User: How can an antibody grip a surface where greasy side chains, which favor burial, sit among charged and polar groups that need water or a partner? That is the problem at this helix-and-strand site on an LSM domain-containing protein from Lentilactobacillus.

The target sequence is: MTTTSSQFISVLMKAFLHKQMVSVELTDSHLSGSVIGIRDSQLFLQTLDKQITKIPLDQIKSAKVL

The starting antibody Fv is: VH: EVQLVESGGGLVQPGGSLRLSCAASGFTFSSYSMSWVRQAPGKGLEWVSLITSDIDITYYADSVKGRFTISRDNSKNTLYLQMNSLRAEDTAVYYCARLASGSGSSAFDVWGQGTLVTVSS VL: DIQMTQSPSSLSASVGDRVTITCQASQDIDSYLNWYQQKPGKAPKLLIYDASTLHTGVPSRFSGSGSGTDFTFTISSLQPEDIATYYCQQVLNISLTFGQGTKVEIK

In silico complex, binder last:
């Protein structure tokens, strides 16, 4: 539920503040990039191709700082 | 040469509104997250709000959520704080600060001189 | 929110004394801690980031140490121009909490 989503927020906010790259695991894929921020329960991630992708927090299975 | 200059402070009655500005110069303003930090007379520093550099994603301290709105105009190198529903406890010097971030660290490395907001009947 | 508690709230020392200020976080913040100096009537100035790294141009008499929850800021030999209030700040999360400050005076 919301508890599962919230366990990644501290890692992602740390990465945002310190401009650290992250890897996020989704159902069938991984995305890596720079955290732009979190808003409305969505992660805004800028991937290496400079595109900004919005990822709902509840779709994230794991997140780690690279 | 890097400089932040706040303006717009003043005396306002409780329930009133005020808009602060912060003029930036000497650096690429659009590349930095920017923040407001306040200090009540004789008291310590309190973080108020932050706005990101790439998309305008905003964060607020609980004490000002719903009442204050941070914004920026990159074409004018200016940061703003719209303060509504002001209370006596909002009385403070308001500082504009630049967030320097990189390689696992961040800090407010540039500060303006501050602008005083007094909320009093 | 992460609370930051500084000790002492104020101190008086003589020129040349070693001054030590501590900062305690309510939870583990790794090394995500900064120190600022604020002279009377002036804006704060960054001294130390990442717990122990001196910001450019900061005199070497200033130092910081610690990690986790307990941090120490030291002025190795107090100078008259060091009269100020010193603040720690956690930067682990977006609450960006400052300590309450430590006022340093010359006796």
């Amino acid at each position: 539920m919301t508890t599962t989503s919230s366990q990644f927020i501290s890692v992602l906010m740390k990465a945002f503040l310190h401009k650290q790259m992250v890897s996020v695991e989704l159902t069938d894929s991984h995305l890596s990039g720079s955290v732009i921020g979190i808003r409305d329960s969505q992660l805004f991630l800028q991937t290496l191709d400079k595109q900004i992708t919005k990822i709902p927090l509840d779709q994230i299975k794991s997140a780690k700082v690279l | 040469e890097v400089q932040l200059v706040e303006s717009g402070g003043g005396l306002v009655q409780p329930g009133g509104s005020l808009r602060l500005s912060c003029a930036a110069s000497g650096f690429t303003f659009s590349s930095y997250s920017m923040s407001w930090v306040r200090q009540a007379p004789g008291k310590g520093l309190e973080w108020v709000s932050l706005i990101t550099s790439d998309i305008d994603i905003t964060y607020y301290a609980d004490s000002v959520k719903g009442r204050f709105t941070i914004s920026r105009d990159n074409s004018k190198n200016t940061l703003y704080l719209q303060m509504n529903s002001l209370r006596a406890e909002d009385t403070a010097v308001y500082y504009c600060a630049r967030l320097a971030s990189g390689s696992g660290s961040s800090a407010f490395d540039v500060w303006g001189q501050g602008t005083l907001v007094t909320v009093s009947s | 929110d992460i609370q930051m508690t500084q000790s002492p709230s104020s101190l008086s020392a003589s020129v040349g004394d070693r001054v030590t200020i501590t900062c305690q976080a309510s939870q583990d913040i790794d090394s995500y801690l900064n120190w600022y100096q604020q002279k009377p009537g002036k804006a704060p100035k960054l001294l130390i980031y990442d717990a122990s790294t001196l910001h450019t141009g900061v005199p070497s008499r200033f130092s910081g140490s610690g990690s986790g929850t307990d941090f120490t800021f030291t002025i190795s030999s107090l100078q008259p121009e060091d009269i100020a209030t010193y603040y720690c700040q956690q930067v682990l999360n977006i609450s960006l909490t400052f300590g309450q400050g430590t006022k340093v005076e010359i006796k």

Model: It has to cover the nonpolar patches without stranding the polar groups. All structures and binding effects here are computed predictions, not measurements. Numbering is sequential along each chain, and antibody residues are marked heavy or light. Each mutant is compared with the reference, the best design so far.

User: Heavy S101 in CDR-H3 grazes target K19, and light I94 in CDR-L3 packs on target M13. Are heavy S101->G and light I94->N tolerated together without loss of predicted affinity?

Model: No, predicted affinity drops sharply, and the mutant has no reliable pose. Asparagine may be too polar for the methionine, and glycine may loosen the loop, but their effects cannot be separated.

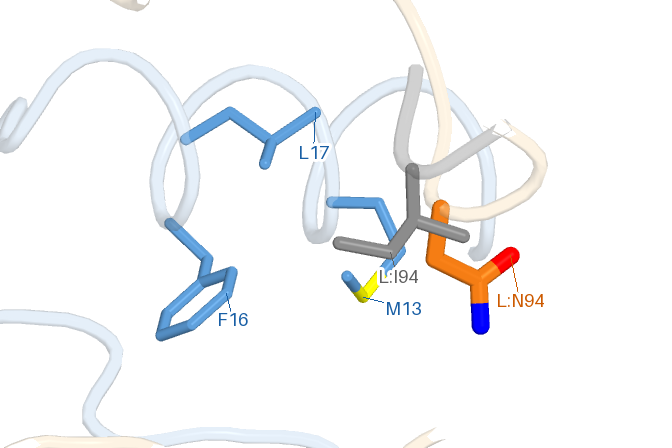
Light I94->N near target M13, F16 and L17, with the old side chain gray, the new one orange and target residues blue. Each close-up shows one of several predicted models, with close polar atoms joined by dashes; the description keeps to bonds found in a majority of the models.

User: Heavy Y59 in CDR-H2 packs on target M13 and F16 and hydrogen-bonds to the target I38 backbone. Is the interaction likely to be reinforced by heavy Y59->F?

Model: No, it is predicted to be badly undermined, with no dependable placement. Phenylalanine keeps the ring and lacks only the hydroxyl, which suggests that the bond to I38 is an important anchor.

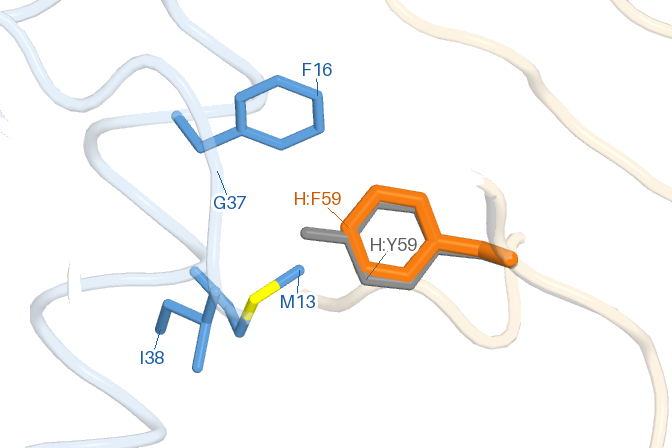
Heavy Y59->F beside target M13, F16, G37 and I38.

User: Take that same tyrosine along with heavy S101, at the edge of target K19. True or false: heavy Y59->K with heavy S101->T would boost predicted affinity.

Model: False; it goes far down, and no convincing pose emerges. Lysine can donate hydrogen bonds, but it probably makes a poor replacement for a ring against nonpolar neighbors. The threonine's share is unknown.

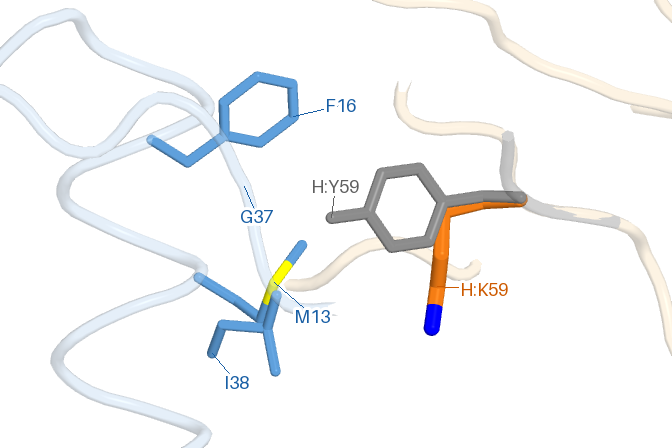
Heavy Y59->K, laid onto the reference pose, with target M13, F16, G37 and I38.

User: Heavy S33 in CDR-H1 brushes target F16, while heavy I55 in CDR-H2 packs on target I36, F44 and I52. What happens to binding with heavy S33->I and heavy I55->L?

Model: Predicted binding improves, and this mutant becomes the reference. Heavy I33 packs on F16, while heavy L55 keeps all three partners and adds a backbone hydrogen bond to target R39. Heavy S105 gains a backbone bond to target K19, and heavy D54 slips away from I36. Fuller nonpolar coverage plausibly helps, though neither substitution can take the credit alone.

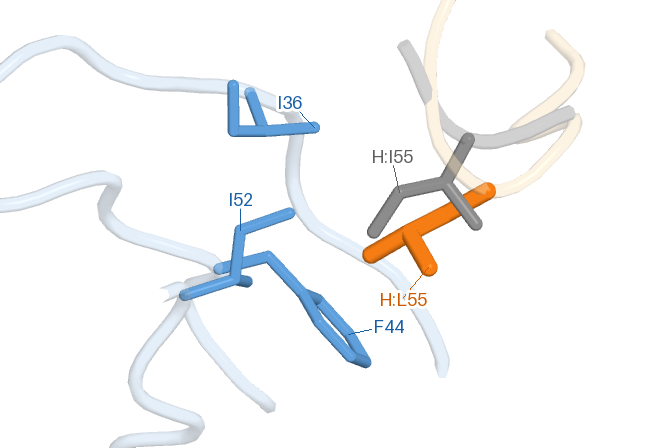
Heavy I55->L among target I36, F44 and I52.

User: Heavy I57 in CDR-H2 lies against target I36, G37, R39 and F44. Determine whether predicted binding rises after heavy I57->W.

Model: No, it falls steeply. Tryptophan keeps those partners and adds target I38, while heavy Y59 and S101 also gain contacts. However, heavy I33 and L50 lose target F16, and heavy L55 loses its bond to R39. The bulky ring seems to shift its neighbors out of place.

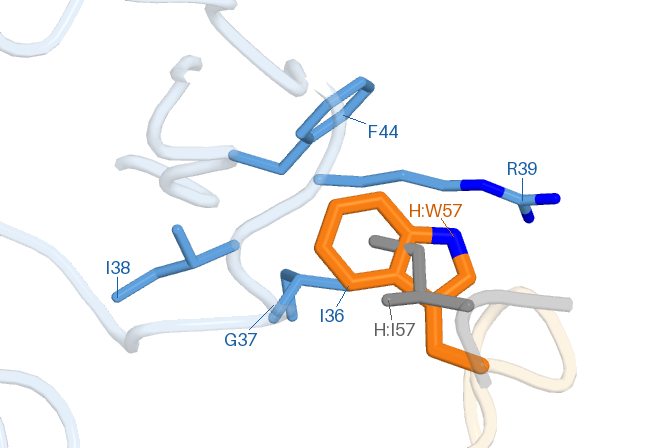
Heavy I57->W against target I36, G37, I38, R39 and F44.

User: Heavy D54 in CDR-H2 now only skims target I36. Pick the word for the predicted binding of heavy D54->M: stronger or weaker?

Model: Stronger, so the methionine is carried forward. It packs on target I36 and I52. A flexible, nonpolar side chain probably suits these isoleucines better than a carboxylate, which is costly to pull out of water.

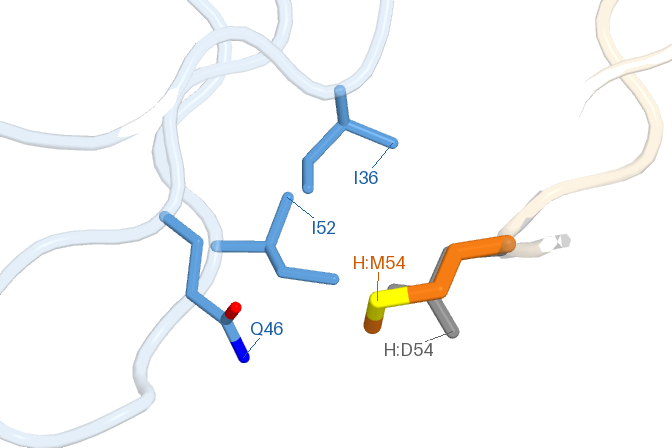
Heavy D54->M near target I36, Q46 and I52.

User: Light L96 in CDR-L3 packs on target L17, and heavy S101 still grazes target K19. Are light L96->P and heavy S101->G tolerated together in the model?

Model: No, predicted affinity is lost. Proline makes no lasting target contact, while glycine stays marginal to K19. Heavy G104 loses its backbone bond to target H18, although heavy S106 bonds to that histidine and light I94 reaches target F16. Uncovering L17 is a plausible cost, but either substitution could contribute.

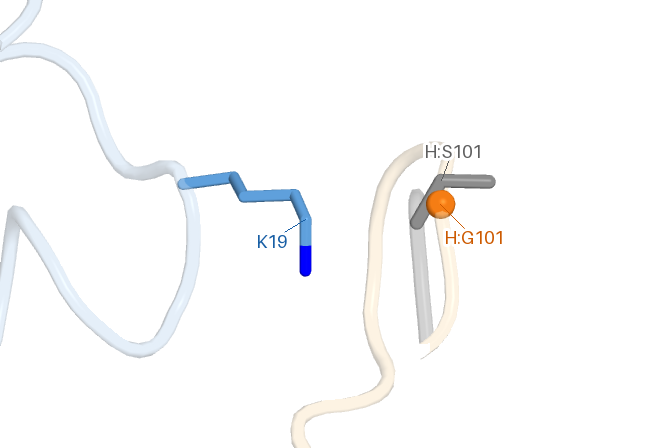
Heavy S101->G beside target K19.

User: Heavy S106 in CDR-H3 hydrogen-bonds to the target L17 backbone and packs on L17 and H18. Is heavy S106->N likely to reinforce the interaction?

Model: No, it is predicted to weaken it greatly. Asparagine retains those contacts and adds a hydrogen bond to H18, but light V91 stops packing on H18 and light Y32 loses a bond to target Q20. The larger side chain may crowd the place where both antibody chains meet the target.

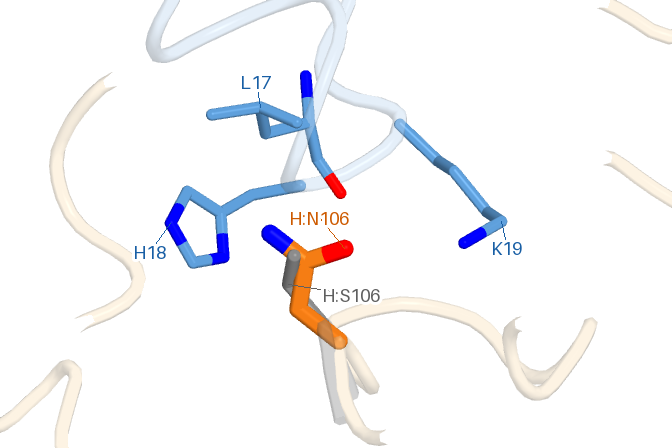
Heavy S106->N with target L17, H18 and K19.

User: Light N93 in CDR-L3 has only glancing contact with target L17. True or false: light N93->L would boost predicted affinity.

Model: False; it goes down a long way. Leucine remains just as peripheral, so the contacts do not explain the loss. Asparagine might help shape the loop, but that is conjecture.

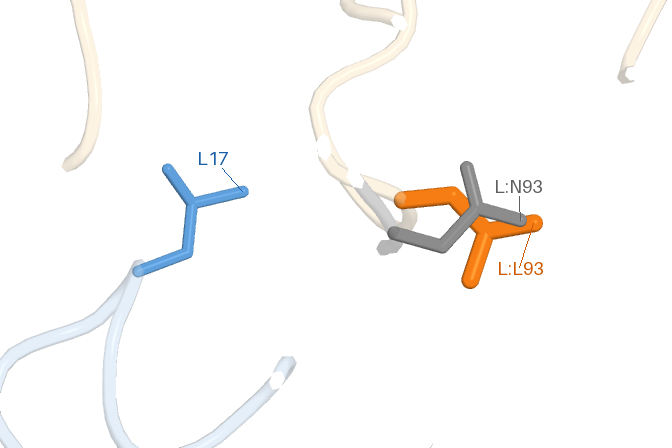
Light N93->L near target L17.

User: In the current reference, heavy Y59 packs on target M13 and bonds to the target I38 backbone. What happens to binding with heavy Y59->V?

Model: Predicted binding deteriorates severely, leaving no trustworthy pose. Valine is short and has no hydroxyl. As with phenylalanine and lysine, the likely problem is that it cannot supply both tyrosine's packing and its well-placed hydrogen bond.

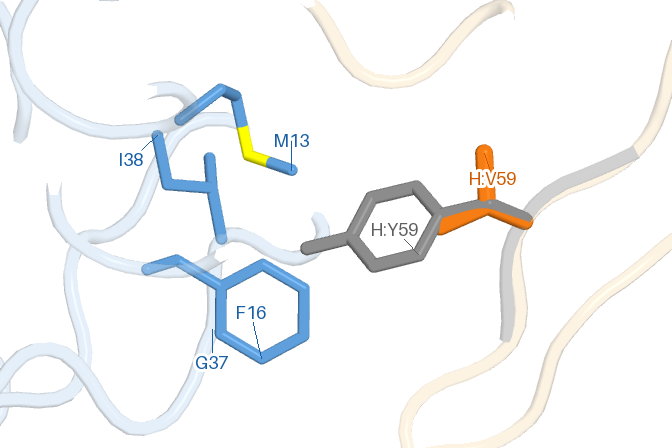
Heavy Y59->V, overlaid on the reference pose, with target M13, F16, G37 and I38.

User: Return to heavy S106, which touches target L17 and H18 and bonds to the L17 backbone. Determine whether predicted binding rises after heavy S106->D.

Model: No, it falls sharply, and the complex cannot be placed with confidence. Aspartate is larger than serine, charged, and unable to donate a side-chain hydrogen bond, all probable drawbacks beside a backbone carbonyl.

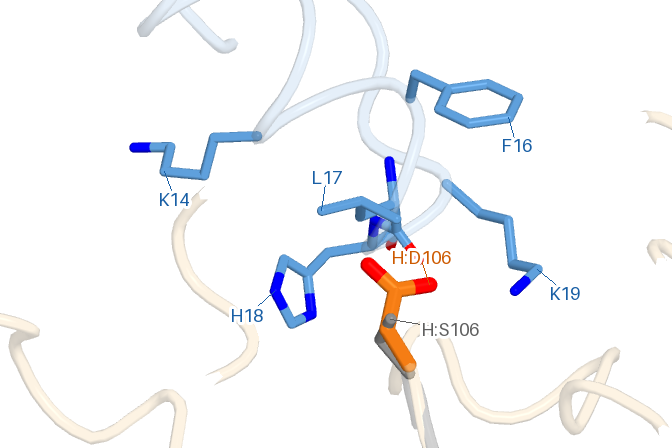
Heavy S106->D, laid onto the reference pose, among target K14, F16, L17, H18 and K19.

User: Heavy G102 in CDR-H3 just brushes target K19. Is heavy G102->D expected to bind more strongly or more weakly?

Model: Neither; predicted binding is about equal, and the reference stands. Aspartate also only brushes the lysine, forming no salt bridge. Both charges probably remain surrounded by water.

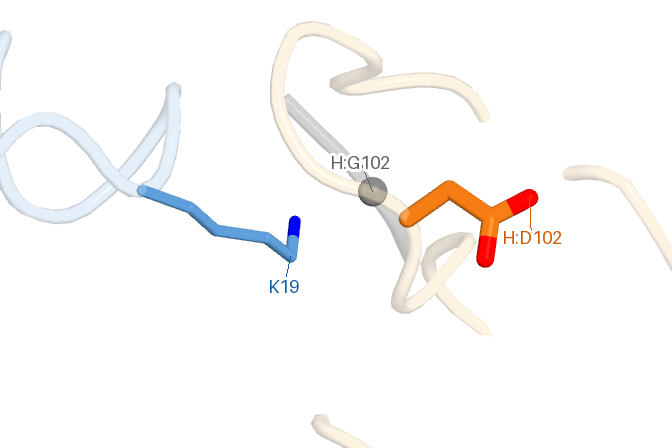
Heavy G102->D near target K19.

User: Light L92 in CDR-L3 packs on target K14. Is light L92->M tolerated without loss of predicted affinity?

Model: Yes, with predicted affinity essentially unchanged, so leucine stays. Methionine packs on K14 too, and either side chain can presumably rest along the lysine's hydrocarbon stem.

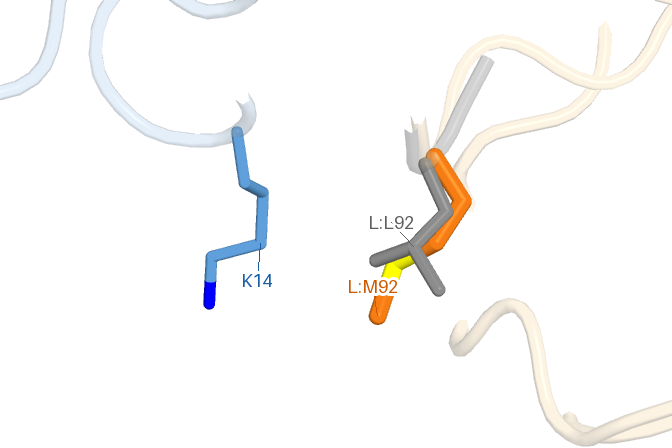
Light L92->M against target K14.

User: Heavy T52 in CDR-H2 packs on target F16. Is heavy T52->S likely to reinforce the interaction?

Model: Yes, it is predicted to, and this mutant becomes the reference. Serine still touches F16, heavy Y59 regains its packing there, and heavy S106 adds a backbone bond to target H18. Backbone bonds from heavy G104 to H18 and from heavy A100 to target K19 disappear. Removing a methyl group may let the surrounding residues settle more closely around F16.

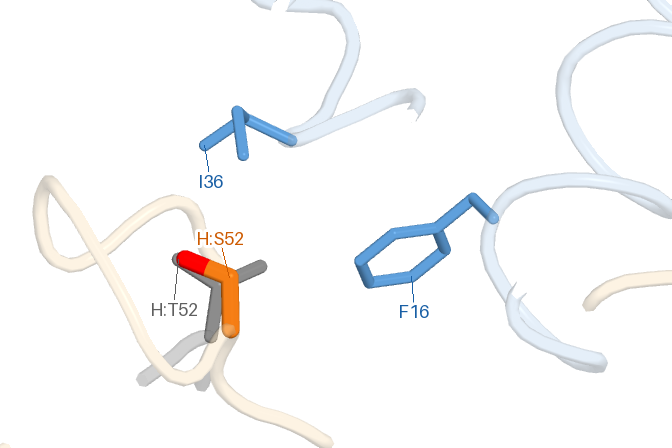
Heavy T52->S beside target F16 and I36.

User: Light V91 in CDR-L3 packs on target H18 and hydrogen-bonds to it through its own backbone. True or false: light V91->S would boost predicted affinity.

Model: False; it goes down heavily. The backbone bond survives, but the packing does not. Heavy S106 trades its bond to the target L17 backbone and its own backbone bond to H18 for a different H18 bond, and light Y32 loses target Q20. Valine's nonpolar bulk apparently steadies the histidine and the network around it.

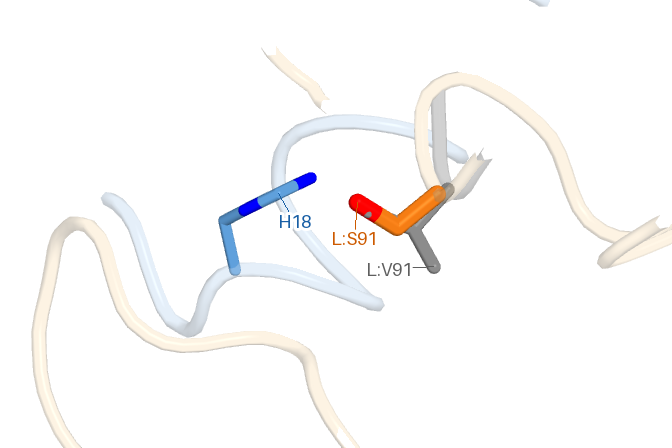
Light V91->S beside target H18.

User: Light L92 still rests on target K14. What happens to binding with light L92->D?

Model: Predicted binding stays about level, so the reference is kept. Aspartate forms a salt bridge with K14, while light Y32 loses its bond to target Q20. That loss, or the cost of shedding water, may offset the ion pair.

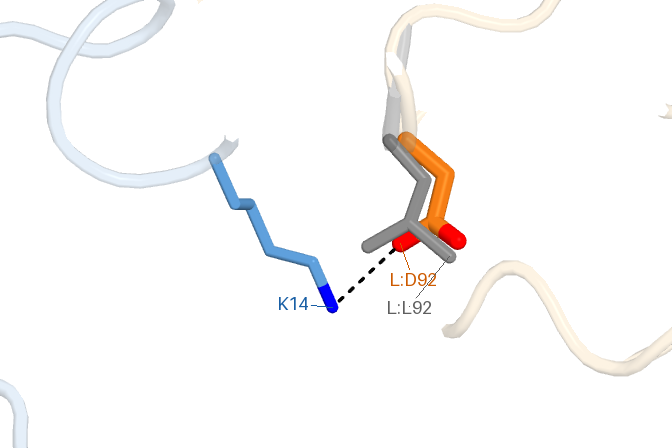
Light L92->D beside target K14.

User: Light L96 packs on target L17. Determine whether predicted binding rises after light L96->F.

Model: No, it falls greatly. Phenylalanine still touches L17, but heavy L55 loses target I36, light Y32 loses target K14, and heavy S106 loses its backbone bond to target H18. Such scattered losses suggest that the ring tilts the whole interface. Together with the proline mutant, this points to a need for leucine's size and shape.

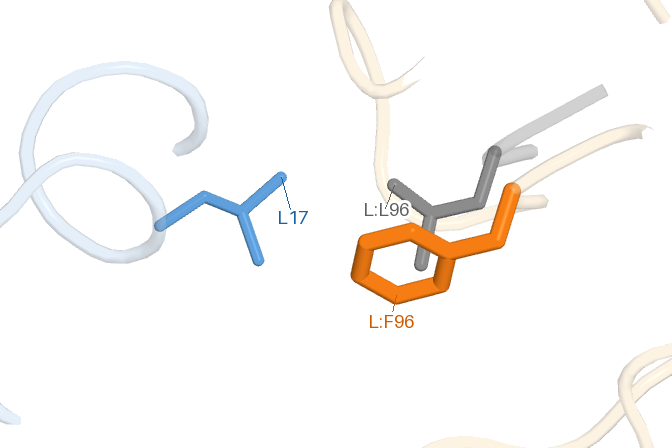
Light L96->F against target L17.

User: Heavy S106 now bonds to the target L17 backbone, packs on target H18 and bonds to it through its own backbone. Is predicted binding stronger or weaker with heavy S106->F?

Model: Much weaker, with no credible pose. Phenylalanine brings bulk and no hydroxyl. Since asparagine and aspartate also fare badly, the position appears to need something very small that can donate a hydrogen bond.

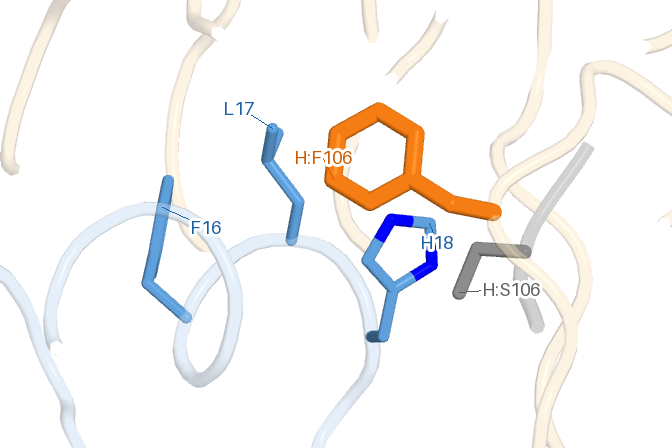
Heavy S106->F, overlaid on the reference pose, with target F16, L17 and H18.

User: Which design comes out best overall?

Model: The one carrying heavy S33->I, T52->S, D54->M and I55->L, with the light chain unchanged. It is predicted to bind far better than the start, with a confidently modelled interface.

Its sequence is: VH: EVQLVESGGGLVQPGGSLRLSCAASGFTFSSYIMSWVRQAPGKGLEWVSLISSMLDITYYADSVKGRFTISRDNSKNTLYLQMNSLRAEDTAVYYCARLASGSGSSAFDVWGQGTLVTVSS VL: DIQMTQSPSSLSASVGDRVTITCQASQDIDSYLNWYQQKPGKAPKLLIYDASTLHTGVPSRFSGSGSGTDFTFTISSLQPEDIATYYCQQVLNISLTFGQGTKVEIK

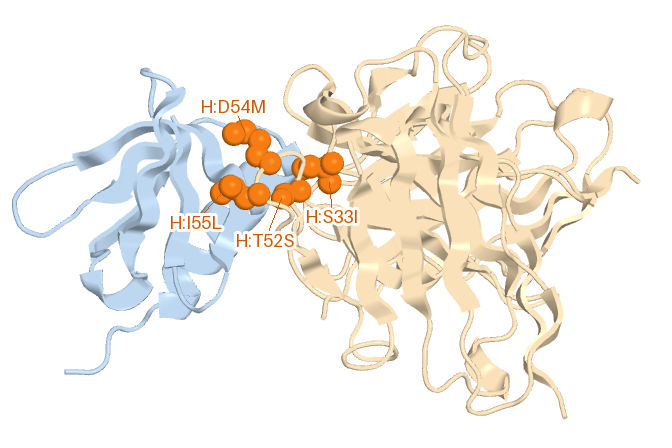
The final complex, with the target pale blue, the binder pale orange and side chains that differ from the start as orange spheres.

User: What does this target want from a binder?

Model: The predictions favor medium-sized nonpolar side chains, heavy M54, L55 and I57, over the target's strand patch of I36, F44 and I52. On the helix, they favor heavy I33, L50 and a small S52 around target F16, light I94 on target M13, and light L96 on target L17.

The most exacting polar anchors appear to be heavy Y59, bonding to the target I38 backbone, and heavy S106, bonding to the target L17 backbone. Light V91 and Y32 pack around target H18. Light 92 and heavy 102 are more forgiving, but acids placed there near the target's lysines bring no predicted gain.

The predictions argue against large rings at heavy 57, heavy 106 or light 96, against replacing either anchor, and against serine at light 91 or leucine at light 93. They favor a new contact only when the surrounding fit holds up.